Point mutations in a minibinder against a Streptomyces carrier domain-containing protein

The target is a carrier domain-containing protein from Streptomyces, or possibly one domain of it.

Target sequence: MSSPTVEKTDAGPSPLELTAWLTERIATHLEMPAEDIRTDEPLGAYGLDSIYALTVVAEIEDHLGVTLEPTVMWDEPTVAGLVDIILAELPLAA

Starting binder sequence: SERRRRERRRALAQFLADTADRFSERLRAIAAAHPGGAEEARELEALIREFRRRIEEFRRDPDGEAAVLRLLRIVGRRFLGYAERNQ

The two are predicted to dock like this:
């Protein structure tokens, strides 16, 4: 089991670090253990409604310095899908 | 296709309307529990009313999408701040 720590703006987080961080933020809002969240499960299955979704989006934007469409949670992404969206928005030196 | 674009707009508008309802529900609950933030609550209520108006415009006119999404972001950020200050 990895110890998820996301280093803000330090060369950018790895997909694994971002997954762990995002899972913890979502678990906090849902008041459930992070290990109970599957990264391949649509977040609506856990009861993450649109208000909590907007809160998560705001935290992502503030934590990582990215801008996301406010509707990014509309199609009930999985954690894995949301990570992919976020990585596409990071200032990548590629 | 034009049919698929119209279907998406209808679905998005419904999602936005449901979201506005959730904002109103949560605002009412927080305001009842924390009357000290009444001015901010009234301002947020007005903002949610404007958001609802923009949703209805968007239902009729796809050119309204950018404006309604911008307002969604504004409402969301204002609600987050309000909720944090009134715990």
């Amino acid at each position: 089991m990895s110890s998820p720590t996301v280093e803000k703006t330090d060369a950018g987080p790895s997909p694994l670090e971002l997954t762990a961080w995002l899972t913890e933020r979502i678990a906090t809002h849902l008041e459930m253990p992070a290990e109970d969240i599957r990264t391949d499960e649509p977040l609506g299955a856990y009861g993450l409604d649109s208000i909590y979704a907007l809160t998560v989006v705001a935290e992502i934007e503030d934590h990582l310095g990215v801008t996301l469409e406010p509707t990014v949670m509309w199609d009930e992404p999985t954690v894995a899908g949301l990570v992919d969206i976020i990585l596409a928005e990071l200032p990548l030196a590629a | 296709s034009e049919r698929r674009r119209r279907e998406r707009r209808r679905a998005l508008a419904q999602f936005l309307a449901d979201t506005a309802d959730r904002f109103s529900e949560r605002l009412r609950a927080i305001a009842a529990a924390h009357p000290g933030g009444a001015e901010e609550a009234r301002e947020l209520e007005a903002l949610i009313r404007e958001f609802r108006r923009r949703i209805e415009e968007f239902r009729r006119d796809p050119d309204g999408e950018a404006a309604v999404l911008r307002l969604l972001r504004i409402v969301g950020r204002r609600f987050l701040g309000y909720a944090e200050r009134n715990q």

All structures and effects on binding described here are computational predictions, not laboratory measurements.

The first variant carries A11→E in helix 1 of the binder, where the alanine rests against target W74. Taken on its own, the mutation appears neutral for predicted binding. The glutamate still touches W74, probably through its methylene groups, which would leave the charge free to face solvent. The starting design remains the parent sequence, the best so far and the basis for the next variant.

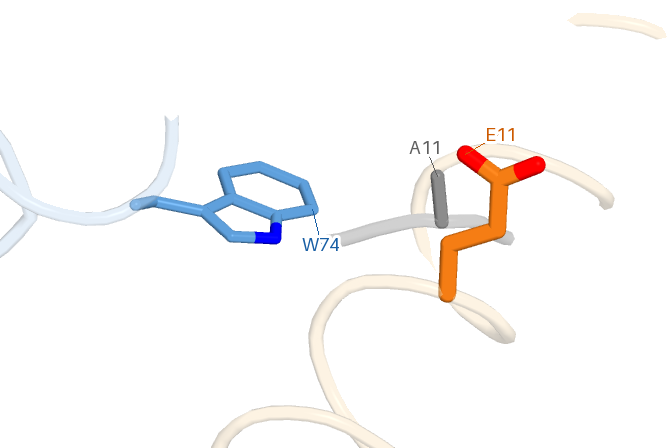
Binder A11→E beside target W74, with the old side chain in gray, the new one in orange and the target in blue. Throughout, dashed lines are the polar contacts of just the one model drawn; some don't hold up in repeat predictions, and the text doesn't count them.

L12→V shortens another helix 1 residue that lies against target W74. Relative to the parent sequence, the variant is predicted to bind worse and is set aside. It yields no reliable bound pose, so its contacts are unknown. Valine has less reach than leucine and is less favorable in a helix, and either could contribute.

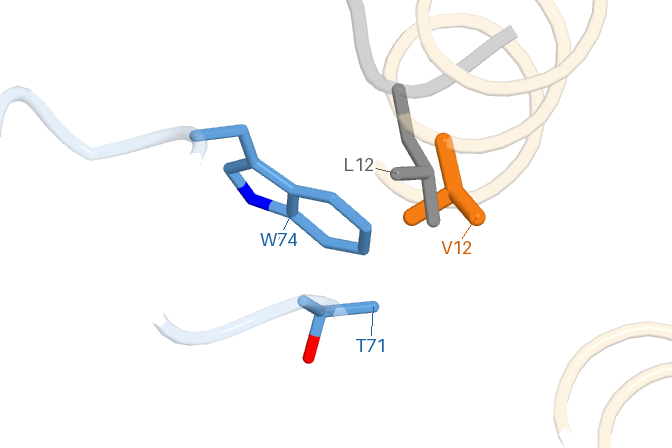
Binder L12→V, with target T71 and W74.

L12→Y exchanges the same leucine, next to target W74, for an aromatic residue. With tyrosine in place, the binder plausibly binds worse, according to the prediction, and L12 stays. The complex is again too uncertain to interpret, although the two substitutions together suggest a site that prefers the size and shape of leucine.

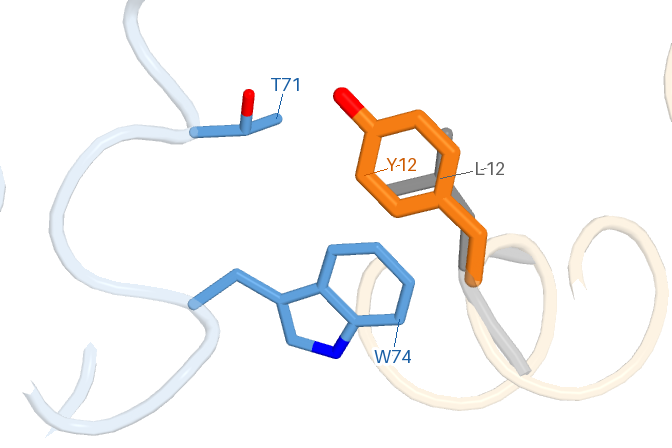
Binder L12→Y laid onto the pose of the parent sequence, with target T71 and W74.

R8→I replaces a helix 1 arginine that also leans on target W74. Predicted affinity after this mutation is sharply reduced, and it is not kept. No dependable placement of the binder emerges. Arginine can lay its long chain and flat, charged tip along an indole ring, an arrangement that isoleucine presumably cannot reproduce.

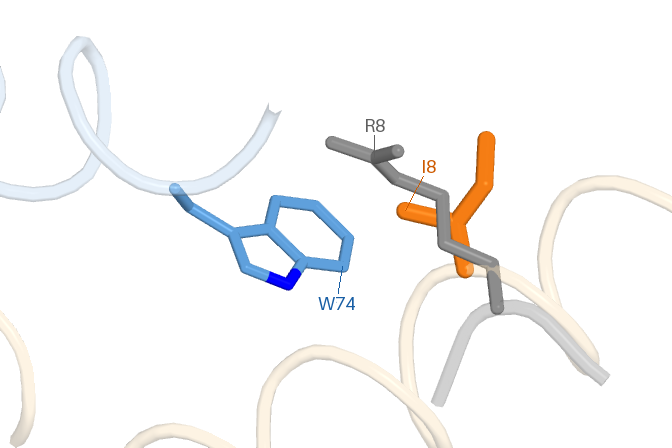
Binder R8→I, with target W74.

In helix 3 of the binder, R77→Y removes an arginine that touches target A58 and forms salt bridges with target E61 and D62. By itself, the mutation appears to strongly disfavor modelled binding, so R77 is retained. The variant has no well-defined position on the target. A likely cause is that a neutral ring cannot compensate the neighboring acidic side chains.

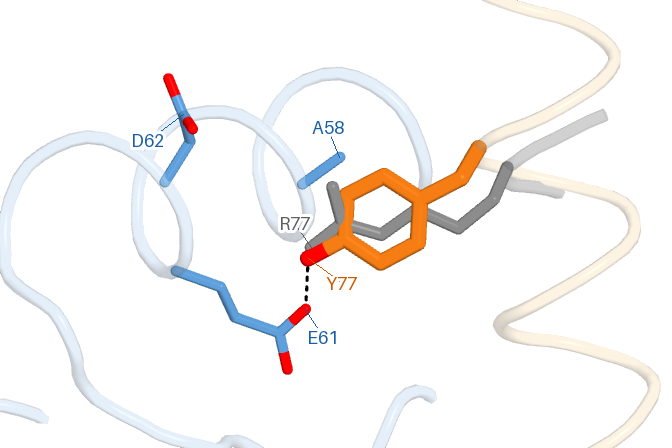
Binder R77→Y, with target A58, E61 and D62.

F15→W enlarges a helix 1 aromatic residue that sits against target S50 and W74. Compared with the parent sequence, this variant is predicted to bind better. The tryptophan keeps the same partners, while binder R22 gains packing against target D49, binder L69 reaches target T71, and binder A11 loses touch with W74. The broader ring may fill the space more fully and adjust how the helices sit. F15→W is carried forward.

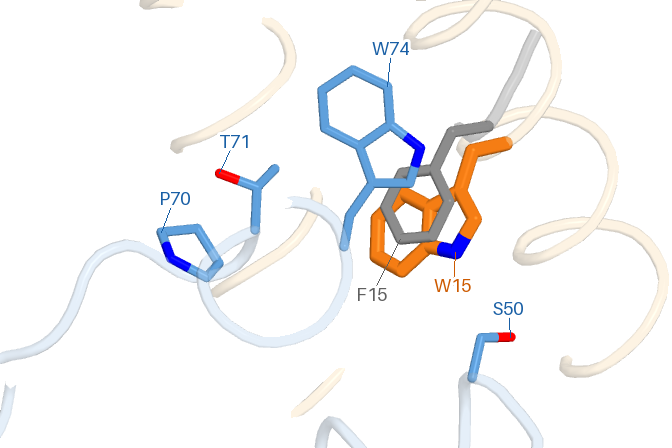
Binder F15→W, with target S50, P70, T71 and W74.

F79→D puts an acidic residue in helix 3, where phenylalanine covers target I51. With aspartate there, the binder is expected to bind far worse, and the variant is dropped. No trustworthy complex is obtained. The mutation probably removes hydrophobic cover from I51 and substitutes a charge that is costly to bury.

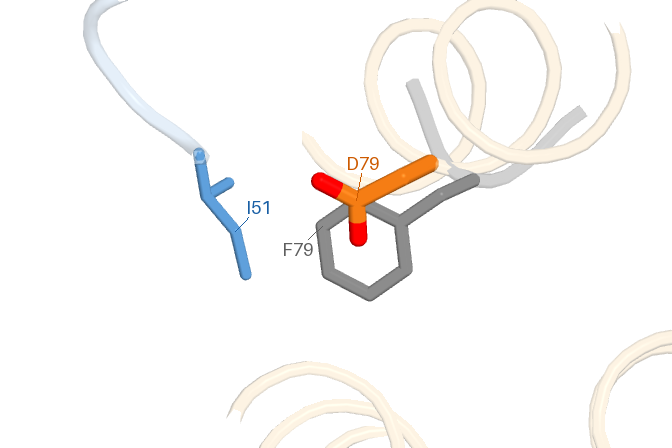
Binder F79→D laid onto the pose of the parent sequence, with target I51.

L69→F alters the helix 3 leucine that now meets target T71. Computed affinity is reduced, and the leucine is kept. The phenylalanine touches target P70 as well as T71, so the contacts alone do not explain the decline. A rigid ring may simply fit this spot less comfortably.

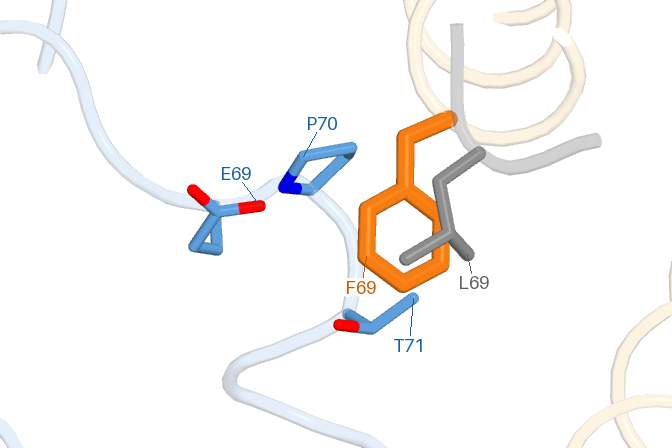
Binder L69→F, with target E69, P70 and T71.

L12→F returns to the helix 1 leucine beside target W74, this time with W15 in the binder. On its own, the mutation is predicted to disfavor binding by a large margin and is discarded. The ring contacts target T71 and W74, and binder A11 regains W74, but binder R8 loses it. The extra bulk may push aside the arginine, consistent with a closely fitted site where neither smaller nor larger replacements match leucine.

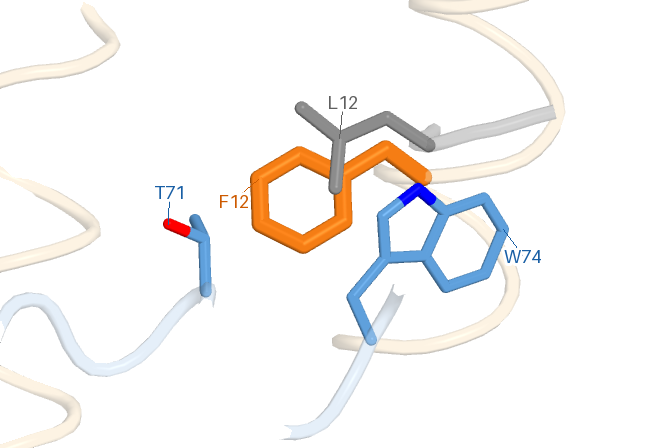
Binder L12→F, with target T71 and W74.

R77→K conserves the charge of the helix 3 arginine that pairs with target E61 and D62 and rests on target A58. Versus the parent sequence, the variant binds worse in the prediction and is not adopted. Lysine preserves the salt bridges but loses A58, and binder E84 comes close to the like-charged target E59. Charge alone thus seems insufficient here, and the reach and packing of arginine probably matter too.

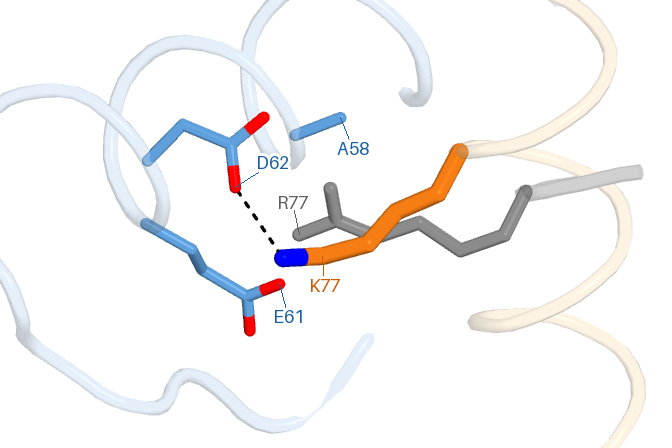
Binder R77→K, with target A58, E61 and D62.

L80→V trims a helix 3 residue in contact with target T55. With valine in place, the modelled binder plausibly binds about as well as before, and the parent sequence is unchanged. Valine still reaches T55, which suggests that a smaller aliphatic group is enough for this contact.

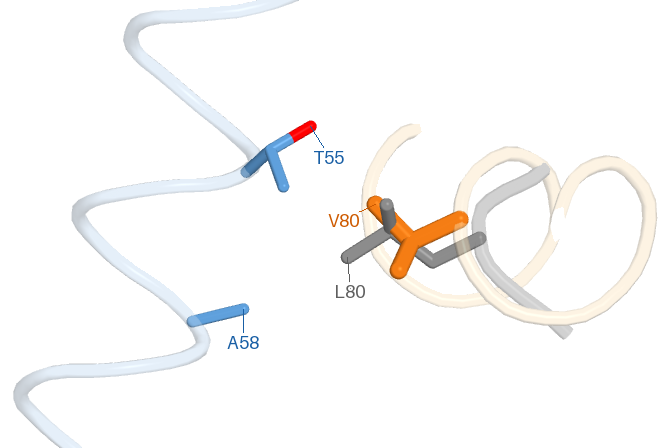
Binder L80→V, with target T55 and A58.

R73→Q neutralizes a helix 3 arginine that forms a salt bridge with target E61, donates a hydrogen bond to the backbone of target L68 and touches target P70. Predicted affinity falls steeply, and the mutation is rejected. Glutamine keeps only the P70 contact. Binder L69 also reaches P70, but the salt bridge from binder R22 to target D49 and the hydrogen bond from binder R26 to target Y52 disappear. Losing the charged anchor may therefore disturb the interface as far away as helix 1.

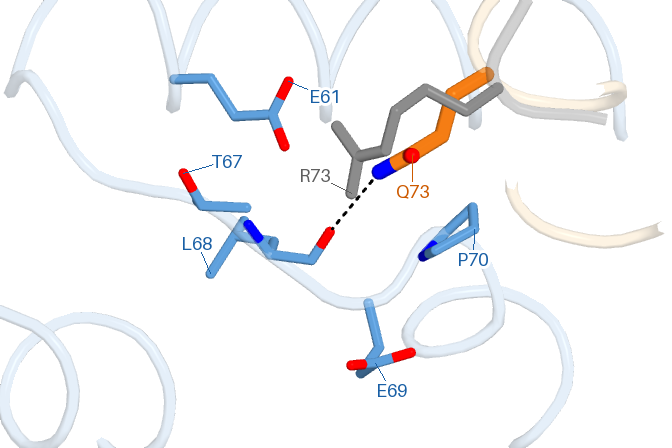
Binder R73→Q, with target E61, T67, L68, E69 and P70.

R22→L replaces a helix 1 arginine that lies against target D49 and I51 and forms a salt bridge with D49. Taken alone, the mutation appears to favor predicted binding. Leucine maintains the packing on D49 and I51, although the salt bridge is lost, as is the hydrogen bond between binder R26 and target Y52. Nonpolar contact near I51 may be worth more here than an ion pair, which must compete with water. The parent sequence now carries F15→W/R22→L.

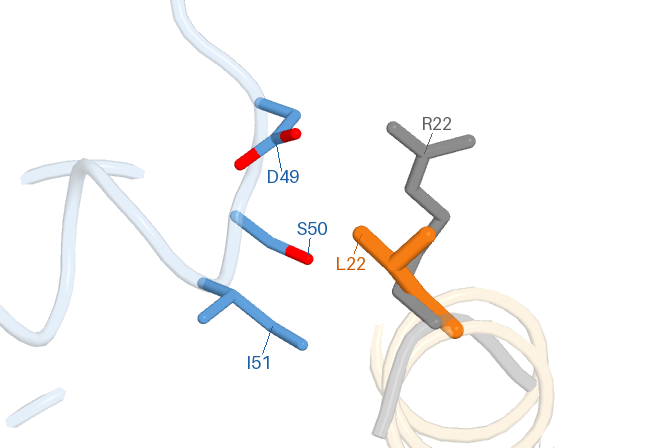
Binder R22→L, with target D49, S50 and I51.

W15→F restores the original helix 1 residue where tryptophan contacts target S50 and W74. Against the parent sequence, the reversion is computed to bind worse, so W15 stays. Phenylalanine touches the same residues, but binder L69 no longer meets target T71. This mirrors the forward mutation and supports the idea that the larger ring helps to seat helix 3.

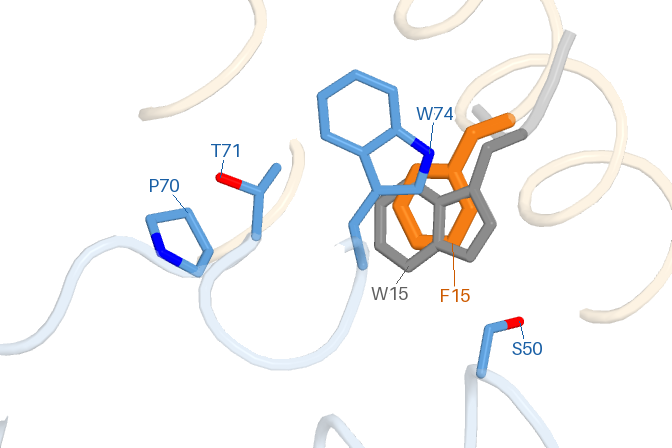
Binder W15→F, with target S50, P70, T71 and W74.

R8→W introduces an indole in helix 1 where arginine lies along target W74. With this mutation, the binder is expected to bind less well, and R8 is retained. The tryptophan also touches W74, so no lost contact accounts for the result. Since isoleucine was unfavorable too, the positive charge may matter, perhaps through a cation–π interaction.

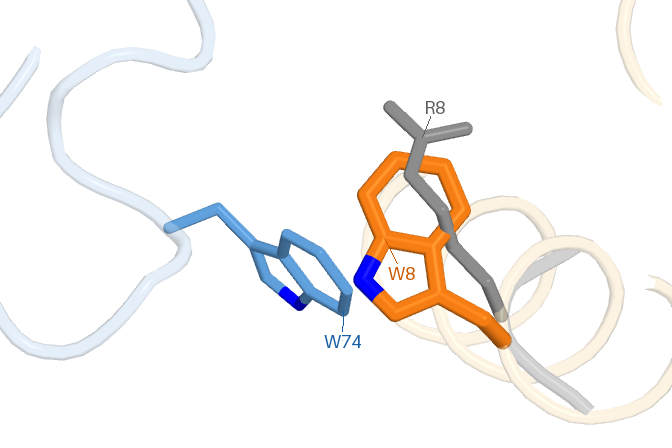
Binder R8→W, with target W74.

R73→L places a hydrophobic residue in helix 3, where arginine engages target E61 and the backbone of target L68. Modelled affinity is greatly reduced, and the variant is set aside. Leucine lies against target P70 but can form neither the salt bridge nor the hydrogen bond. As with glutamine, contact with the proline seems a poor substitute for these polar interactions.

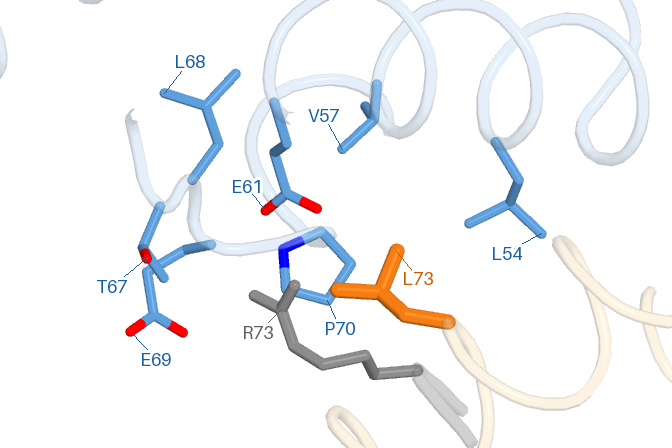
Binder R73→L, with nearby target residues including E61, L68 and P70.

G76→L adds a side chain at a helix 3 position that has no persistent contact with the target. In isolation, the mutation appears to favor binding in the prediction. The new leucine and binder W15 now touch target L54, while binder F23 loses L54 and binder L72 loses target P70. Leucine probably fills a hydrophobic gap, and replacing glycine may also steady the helix. The parent sequence becomes F15→W/R22→L/G76→L.

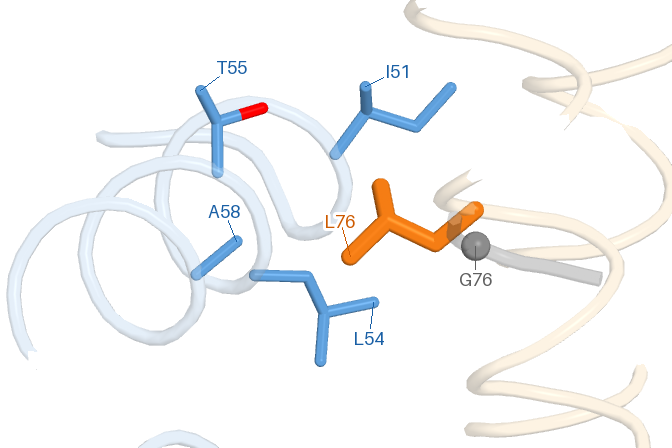
Binder G76→L, with target I51, L54, T55 and A58.

R73→K substitutes another basic residue for the helix 3 arginine that pairs with target E61 and bonds to the backbone of target L68. Relative to the parent sequence, the variant is predicted to bind better. Lysine preserves these interactions and adds contact with target P70, as do binder L69 and L72, while binder A11 leaves target W74. Its slimmer tip may allow closer packing around the proline while supplying the charge that glutamine and leucine lack. R73→K joins the parent sequence.

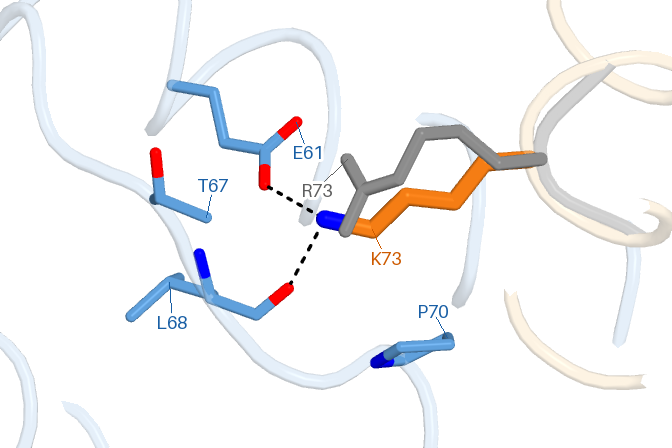
Binder R73→K, with target E61, T67, L68 and P70.

A31→V changes a helix 1 alanine that makes no lasting contact with the target. With valine in place, the binder plausibly has about the same predicted affinity, and the mutation is not carried forward. Valine does not engage the target either, which is the likely reason it makes little difference.

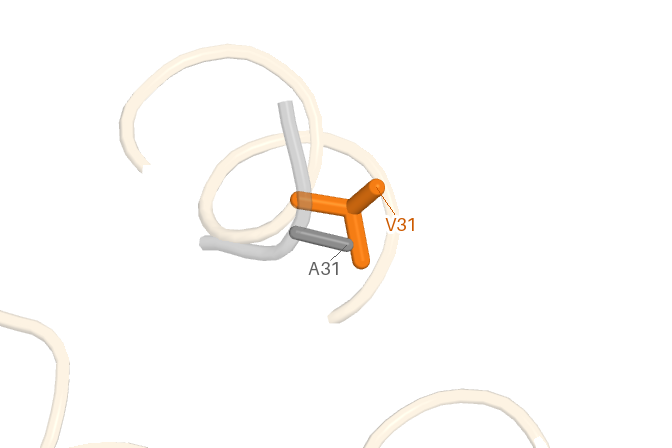
Binder A31→V, with no target residue close enough to be drawn.

The best design overall carries F15→W/R22→L/R73→K/G76→L. It is predicted to bind far better than the starting design, and its interface is modelled with confidence.

Final binder sequence: SERRRRERRRALAQWLADTADLFSERLRAIAAAHPGGAEEARELEALIREFRRRIEEFRRDPDGEAAVLRLLKIVLRRFLGYAERNQ

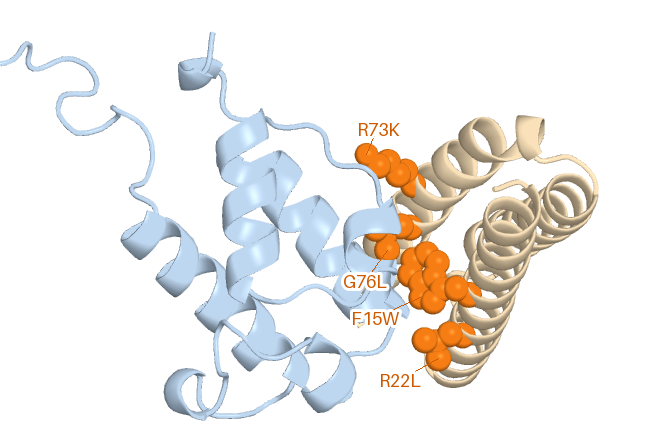
The whole final complex, with the target in pale blue, the binder in pale orange and the side chains that differ from the start as orange spheres.

The predictions favor a binder that uses helices 1 and 3 to cover the nonpolar surface formed by target I51, L54, P70 and W74. Around target W74, they prefer arginine at binder position 8, leucine at 12 and tryptophan at 15. Target I51 is best served by hydrophobic side chains, here binder L22 and F79, and target L54 by leucine rather than glycine at binder position 76. Leucine is preferred to phenylalanine at binder position 69, beside target P70 and T71. Binder T19, F23, R26 and L72 also contact the target in the final model, but no variant tests them.

Positive charge is favored where helix 3 meets target E61 and D62, with lysine at binder position 73 and arginine at 77. The two basic residues are not interchangeable, and at each site the preferred one combines salt bridging with packing. A salt bridge is not always the better option, as binder L22 suggests. The predictions argue against uncharged replacements at binder positions 8, 73 and 77, valine or aromatic rings at 12, and an acidic residue at 79, whereas the mutations tried at 11, 31 and 80 make little difference.